Student: The target is a STAS domain-containing protein from Lebetimonas: MEVKVHNNTITIKGNITTIADAEQIINILHSINDKDIIIIKILESFALPSSIIGELLKLHDMGKKIVLEVRDPVLYELIDDLNLTKTFSVKRI
The starting nanobody is: QVQLVETGGGLVQPGGSLRLSCTASGFIPNIIMMTWYRQAPGKQRELVAVILVRGGTTNYTDSVRGRFTISRDNTKNMVYLQMNSLKPEDTAVYYCNVFGSGSWGQGTQVTVSS

Predicted structure:
């Protein structure tokens, strides 16, 4: 997994597969907690750990706008099954 | 609480096959996704395969794609992993998981050795 941060945008390449992967992303989310809009581009991963979803929900409940950009159709289907596509302003890329 | 029991591991030669089973029991409202993970010695637990309950859609990590098949029996809360063309690199403890449960079973050991 490779993660790049630019301003309010987190770009994730590769699969999110390990506990360390999830912790890295959560730490990055905390580092940009001063932004009102957070954009997360998930370019390859077909899974998103529930810990990351929980952190995104906390940020959303604090008044942040979350934009989740998803390429993999299985990941999109997971988020849709959770009824979170509207909450995370999901865009298919 | 979800209780997970993995079975079907063993010792096989390279090129061999195994079928893993996972039974999820206890209080399990509204299962969304079931997953296989594996943990090789000295490594972190890593994702292998997922299956979505509603649509039955599956996906795999690249290292197992075309060799492993995840499937489920909705009526019994069971998930399976058919492992073909096994390699020494597949040696690990295999765990199943219900998305969001936070629970892990004991896993089942798979050893691929000549």
């Amino acid at each position: 997994m490779e993660v790049k941060v630019h301003n309010n945008t987190i770009t994730i390449k590769g699969n999110i597969t390990t506990i360390a992967d999830a912790e890295q992303i959560i730490n990055i989310l905390h580092s940009i907690n001063d932004k009102d809009i957070i954009i997360i581009k998930i370019l390859e991963s077909f899974a998103l750990p529930s810990s990351i979803i929980g952190e995104l929900l906390k940020l959303h409940d604090m008044g942040k706008k979350i934009v989740l950009e998803v390429r993999d159709p299985v990941l999109y289907e997971l988020i849709d099954d959770l009824n979170l596509t509207k909450t995370f302003s999901v865009k298919r890329i | 609480q979800v209780q997970l029991v993995e079975t079907g591991g063993g010792l096989v030669q390279p090129g061999g096959s195994l079928r893993l089973s996972c039974t999820a029991s206890g209080f399990i409202p509204n299962i969304i996704m079931m997953t296989w993970y594996r943990q090789a010695p000295g490594k972190q637990r890593e994702l292998v395969a997922v299956i979505l309950v509603r649509g039955g859609t599956t996906n795999y990590t690249d290292s197992v794609r075309g060799r492993f098949t995840i499937s489920r029996d909705n009526t019994k809360n069971m998930v399976y992993l058919q492992m073909n063309s096994l390699k020494p690199e597949d040696t690990a403890v295999y765990y199943c998981n219900v998305f969001g449960s936070g629970s892990w079973g004991q896993g089942t050991q798979v050893t691929v050795s000549s």
Where do they meet?

Tutor: All structures and outcomes here are computed predictions, not experimental measurements. With each chain numbered sequentially, the target offers a hydrophobic surface including Phe46, Ile53, Val74, Leu78 and Leu82, alongside acidic Asp72, Glu77, Asp80 and Asp81. The nanobody meets it with all three CDR loops and some framework.

Student: What comes of mutating the binder's glycine 55 to alanine, threonine 58 to histidine and asparagine 59 to glycine?

Tutor: It is a far poorer predicted binder, with no reliable pose. Of these CDR2 residues, Asn59 does most, touching target Phe46 and Val74 and hydrogen-bonding to Asp72, so its loss is the likeliest cause.

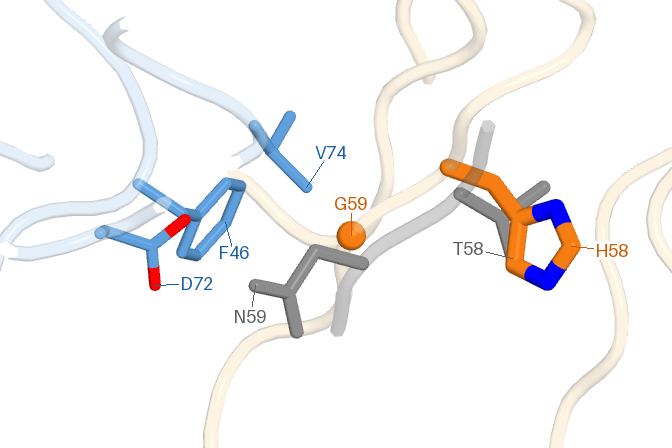
Asparagine 59 to glycine and threonine 58 to histidine, old side chains gray and new orange, with target Phe46, Asp72 and Val74 blue. Each close-up shows one of several predicted models, with close polar atoms joined by dashes; a bond that most other predictions lack is treated as absent in the text.

Student: And asparagine 59 to histidine alone?

Tutor: Again a far poorer predicted binder, without a dependable pose. The ring probably cannot reproduce asparagine's fit between target Phe46 and Asp72.

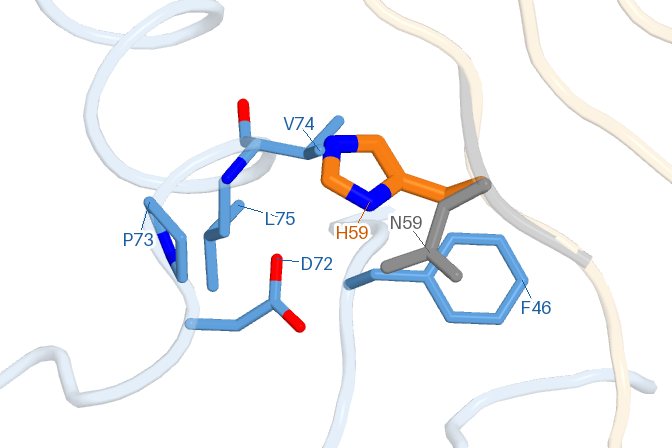
Asparagine 59 to histidine, overlaid on the earlier pose, near target Phe46 and Asp72.

Student: Threonine 57 to arginine?

Tutor: This is a better predicted binder and becomes the working design. In CDR2, Thr57 hydrogen-bonds to target Glu77; the longer, positive arginine forms a salt bridge with it and lies against Pro73 and Val74.

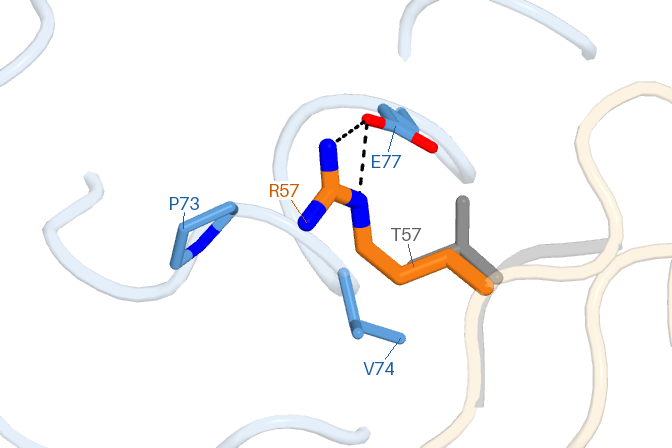
Threonine 57 to arginine, with target Pro73, Val74 and Glu77.

Student: Arginine 57 to serine, with phenylalanine 99 to tryptophan?

Tutor: The pair gives a better predicted binder, and both carry forward. Ser57 trades the salt bridge for a hydrogen bond. In CDR3, Trp99 keeps phenylalanine's contacts with target Ser50, Ile53, Leu78 and Leu82 and adds a hydrogen bond to Leu48's backbone. This round cannot separate their contributions.

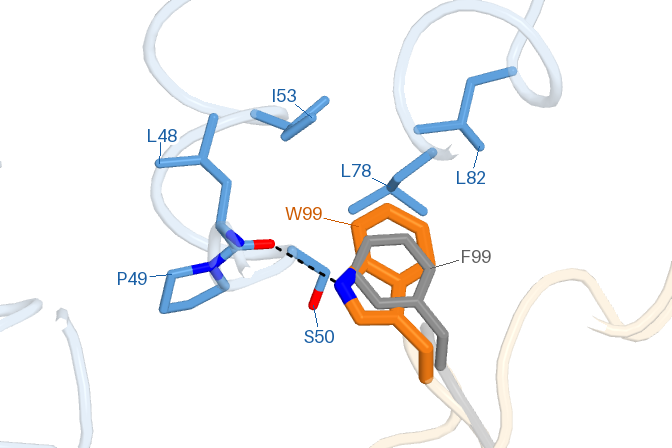
Phenylalanine 99 to tryptophan, with target Leu48, Ile53 and Leu78.

Student: Leucine 52 to lysine, asparagine 59 to tyrosine and tryptophan 99 to histidine?

Tutor: That is a far poorer predicted binder, with no trustworthy placement. Lysine brings charge where CDR2's Leu52 meets target Val74, Glu77 and Leu78, though any of the three could be responsible.

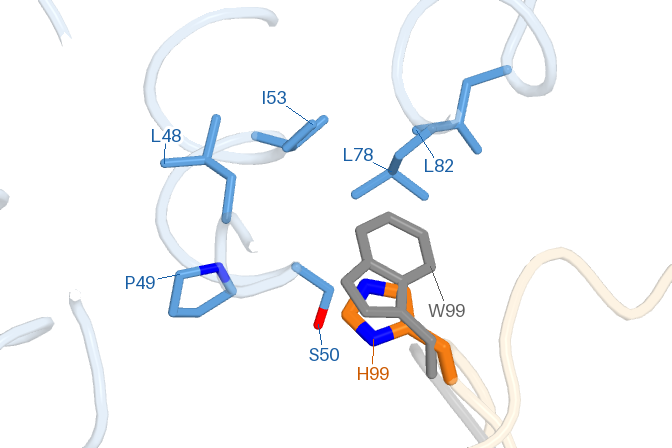
Tryptophan 99 to histidine, overlaid on the earlier pose, near target Leu48 and Ile53.

Student: Serine 57 to arginine, asparagine 59 to leucine and tryptophan 99 to leucine?

Tutor: A much poorer predicted binder results, its pose uncertain. Arg57 helps in an earlier round, so suspicion falls on the leucines, whose side chains cannot hydrogen-bond to target Asp72 or Leu48.

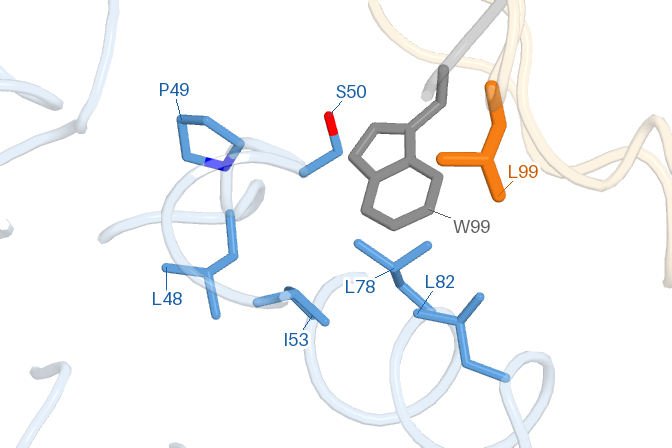
Tryptophan 99 to leucine, overlaid on the earlier pose, near target Leu48 and Leu78.

Student: Glycine 100 to histidine?

Tutor: It is a far poorer predicted binder. Either CDR3 residue only grazes target Ser50, but neighboring Trp99 loses target Leu78, even as framework Gln44 gains a hydrogen bond to target Thr18. Glycine may permit a loop shape that seats Trp99.

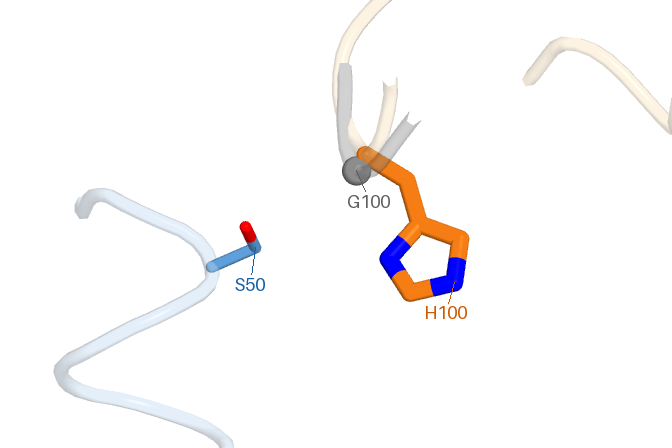
Glycine 100 to histidine, with target Ser50.

Student: Methionine 33 to tryptophan and glycine 100 to aspartate?

Tutor: Together they make a far poorer predicted binder with no clear pose. CDR1's Met33 rests on target Leu78, where tryptophan may be too bulky, but losing Gly100 could suffice.

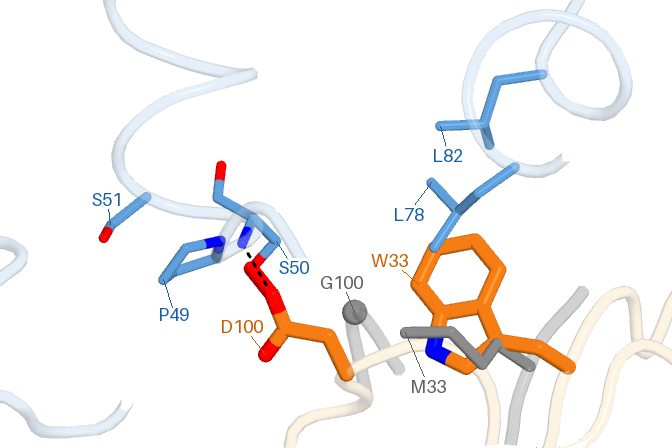
Methionine 33 to tryptophan and glycine 100 to aspartate, with target Ser50 and Leu78.

Student: What about tryptophan 99 to methionine?

Tutor: The variant is a far poorer predicted binder. Methionine keeps only target Leu78, losing Ser50, Ile53, Leu82 and the Leu48 hydrogen bond. A slender chain apparently cannot replace a broad ring.

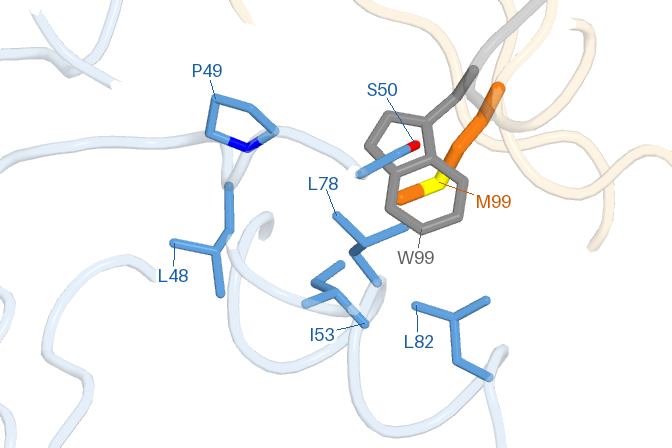
Tryptophan 99 to methionine, with target Ile53, Leu78 and Leu82.

Student: Leucine 52 to valine, glycine 56 to phenylalanine and serine 57 to aspartate?

Tutor: This round yields a much poorer predicted binder. The shorter Val52 loses target Val74 and Leu78, Phe56 finds no lasting contact, and Asp57 puts negative charge beside target Glu77. Each may contribute.

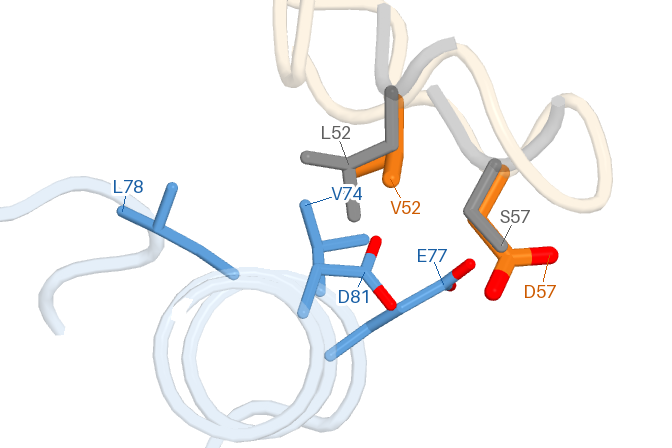
Leucine 52 to valine and serine 57 to aspartate, with target Val74, Glu77 and Leu78.

Student: Serine 57 to tyrosine and glycine 100 to tyrosine?

Tutor: It is a far poorer predicted binder and cannot be placed reliably. Replacing Ser57 risks its hydrogen bond to target Glu77, and replacing Gly100 may again distort CDR3.

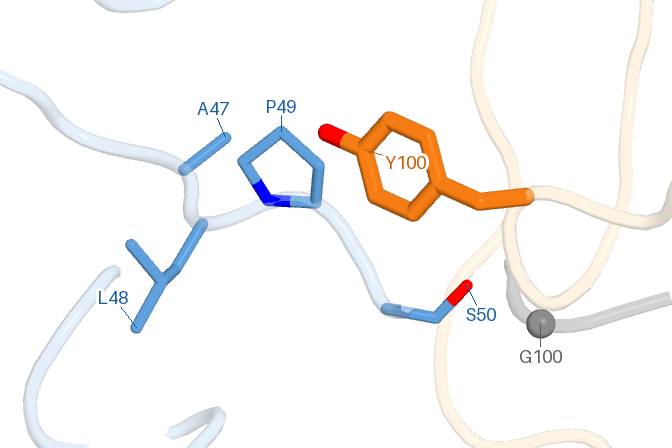
Glycine 100 to tyrosine, overlaid on the earlier pose, near target Pro49 and Ser50.

Student: Isoleucine 32 to proline, arginine 54 to asparagine and serine 57 to arginine?

Tutor: That makes a poorer predicted binder. CDR1's Pro32 adds target Leu78 and Arg57 regains its salt bridge, but CDR2's Asn54 gives up one with target Asp81. That loss, or proline's rigidity, may outweigh the gains.

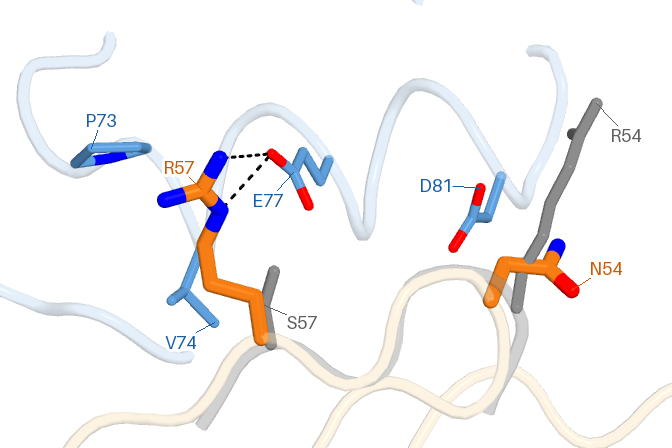
Serine 57 to arginine and arginine 54 to asparagine, with target Glu77 and Asp81.

Student: Isoleucine 32 to valine, glycine 55 to serine and serine 57 to arginine?

Tutor: The result is a better predicted binder, and all three enter the working design. Val32 touches target Leu78 and Asp81 as well as Leu82. Target Glu77 gains a hydrogen bond from Ser55 and a salt bridge from Arg57. The binder's Arg54 loses packing against target Asp81 but keeps that salt bridge. No single mutation can take the credit.

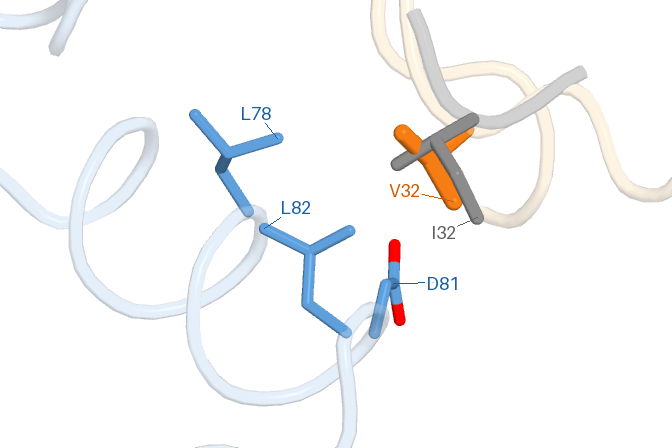
Isoleucine 32 to valine, with target Leu78, Asp81 and Leu82.

Student: Tryptophan 99 to phenylalanine?

Tutor: It is about as good a predicted binder, and Trp99 stays. Phenylalanine loses target Pro49 and the Leu48 hydrogen bond but still covers Ser50, Ile53, Leu78 and Leu82, suggesting that aromatic packing matters more than that bond.

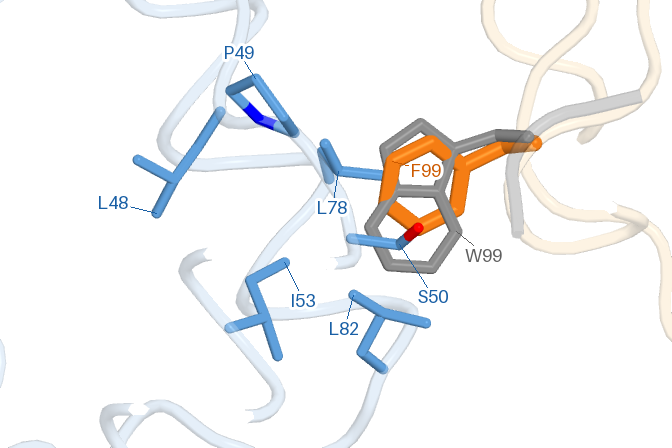
Tryptophan 99 to phenylalanine, with target Leu48, Pro49 and Ile53.

Student: Valine 32 to isoleucine, leucine 52 to valine and arginine 54 to glycine?

Tutor: They give a far poorer predicted binder, lacking a credible pose. Earlier designs tolerate Ile32, which points to the shortened residue 52 or the loss of Arg54's salt bridges to target Asp80 and Asp81.

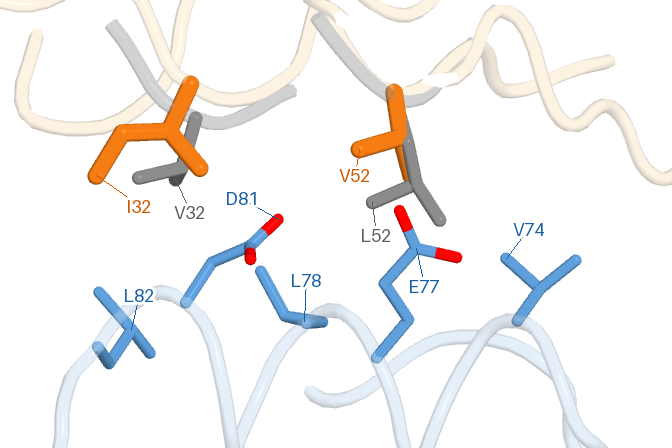
Leucine 52 to valine and valine 32 to isoleucine, overlaid on the earlier pose, near target Leu78 and Leu82.

Student: Arginine 57 to glutamate and tryptophan 99 to tyrosine?

Tutor: This is a comparable predicted binder, so the working design stands. Glu57 loses the salt bridge and only brushes target Glu77, while Tyr99 hydrogen-bonds to the backbones of target Leu48 and Ser50. Tyrosine may compensate, or the bridge may matter little here.

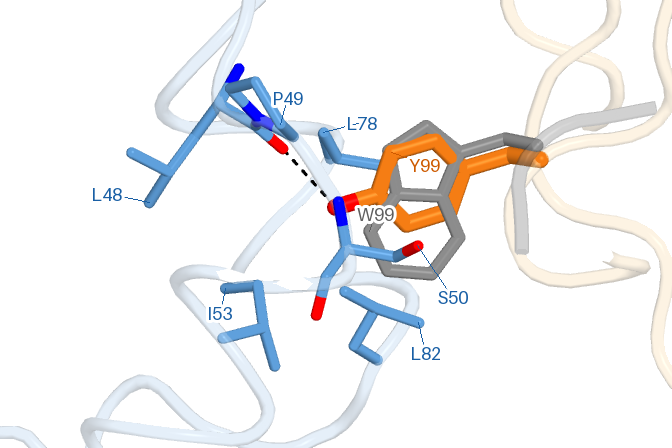
Tryptophan 99 to tyrosine, with target Leu48 and Ser50.

Student: Valine 50 to alanine?

Tutor: Alanine makes a poorer predicted binder. This CDR2 position still touches target Phe46, presumably covering less of its ring, and the binder's Gln44 loses packing against target Ala20.

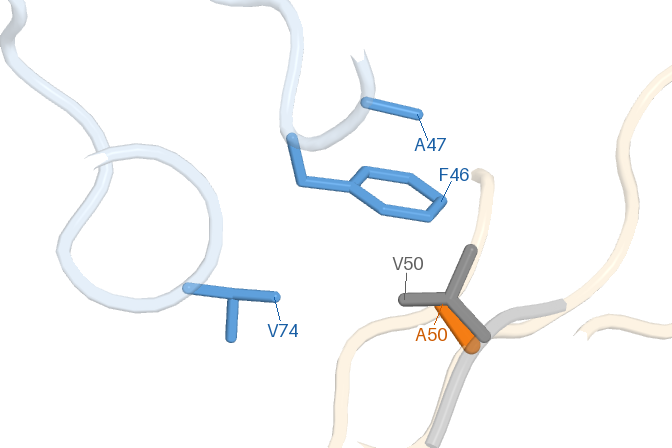
Valine 50 to alanine, with target Phe46.

Student: Arginine 57 to proline and asparagine 59 to aspartate?

Tutor: That is a far poorer predicted binder. Pro57 loses the salt bridge to target Glu77, and Asp59 probably repels target Asp72. The binder's Val32 and Arg54 also lose contact with target Asp81, although Ser55 gains a hydrogen bond to it.

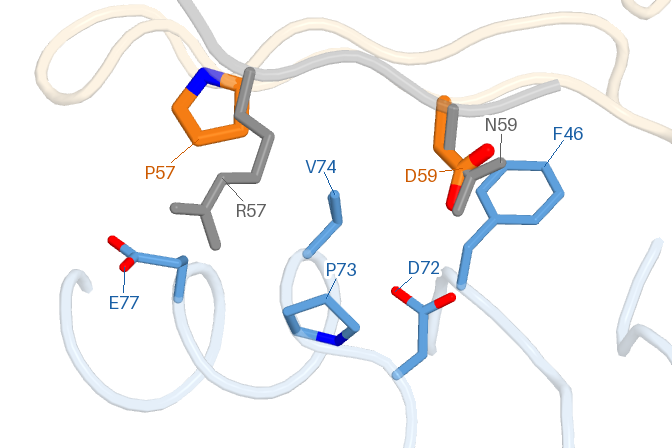
Asparagine 59 to aspartate and arginine 57 to proline, with target Asp72 and Glu77.

Student: Glycine 100 to arginine?

Tutor: It is a much poorer predicted binder. Arginine finds no stable partner, and Trp99 loses its hydrogen bond to target Leu48. Since Phe99 manages without that bond, the loss probably signals a wider disturbance of the loop.

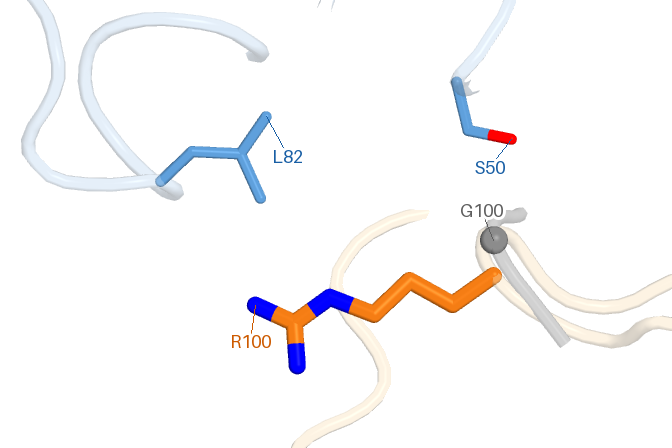
Glycine 100 to arginine, with target Ser50 and Leu82.

Student: Which design comes out best?

Tutor: The one carrying Val32, Ser55, Arg57 and Trp99, a far better predicted binder than the start, with a confidently modelled interface: QVQLVETGGGLVQPGGSLRLSCTASGFIPNIVMMTWYRQAPGKQRELVAVILVRSGRTNYTDSVRGRFTISRDNTKNMVYLQMNSLKPEDTAVYYCNVWGSGSWGQGTQVTVSS

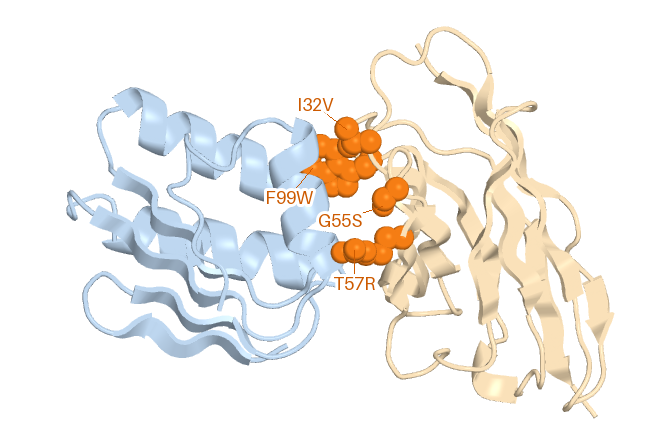
The final complex, target pale blue and binder pale orange, with side chains that differ from the start as orange spheres.

Student: So what does this target want from a binder?

Tutor: The predictions favor an aromatic ring at binder position 99, facing target Ser50 and Leu78, with glycine beside it at 100. They favor hydrophobic cover from Val32, Met33, Val50 and Leu52 across target Phe46, Val74, Leu78 and Leu82. Along the acidic edge, they favor neutral Asn59 at target Asp72, Arg54 at target Asp80 and Asp81, and Ser55 and Arg57 at target Glu77, though position 57 is more forgiving. Framework Gln44, Leu47 and Thr61 also make contact but remain untested.

The changes to avoid are replacing Asn59 or Gly100, removing the ring at 99 and shrinking Val50. Shortening Leu52 or Arg54 also looks unfavorable, though that evidence comes only from combined mutations.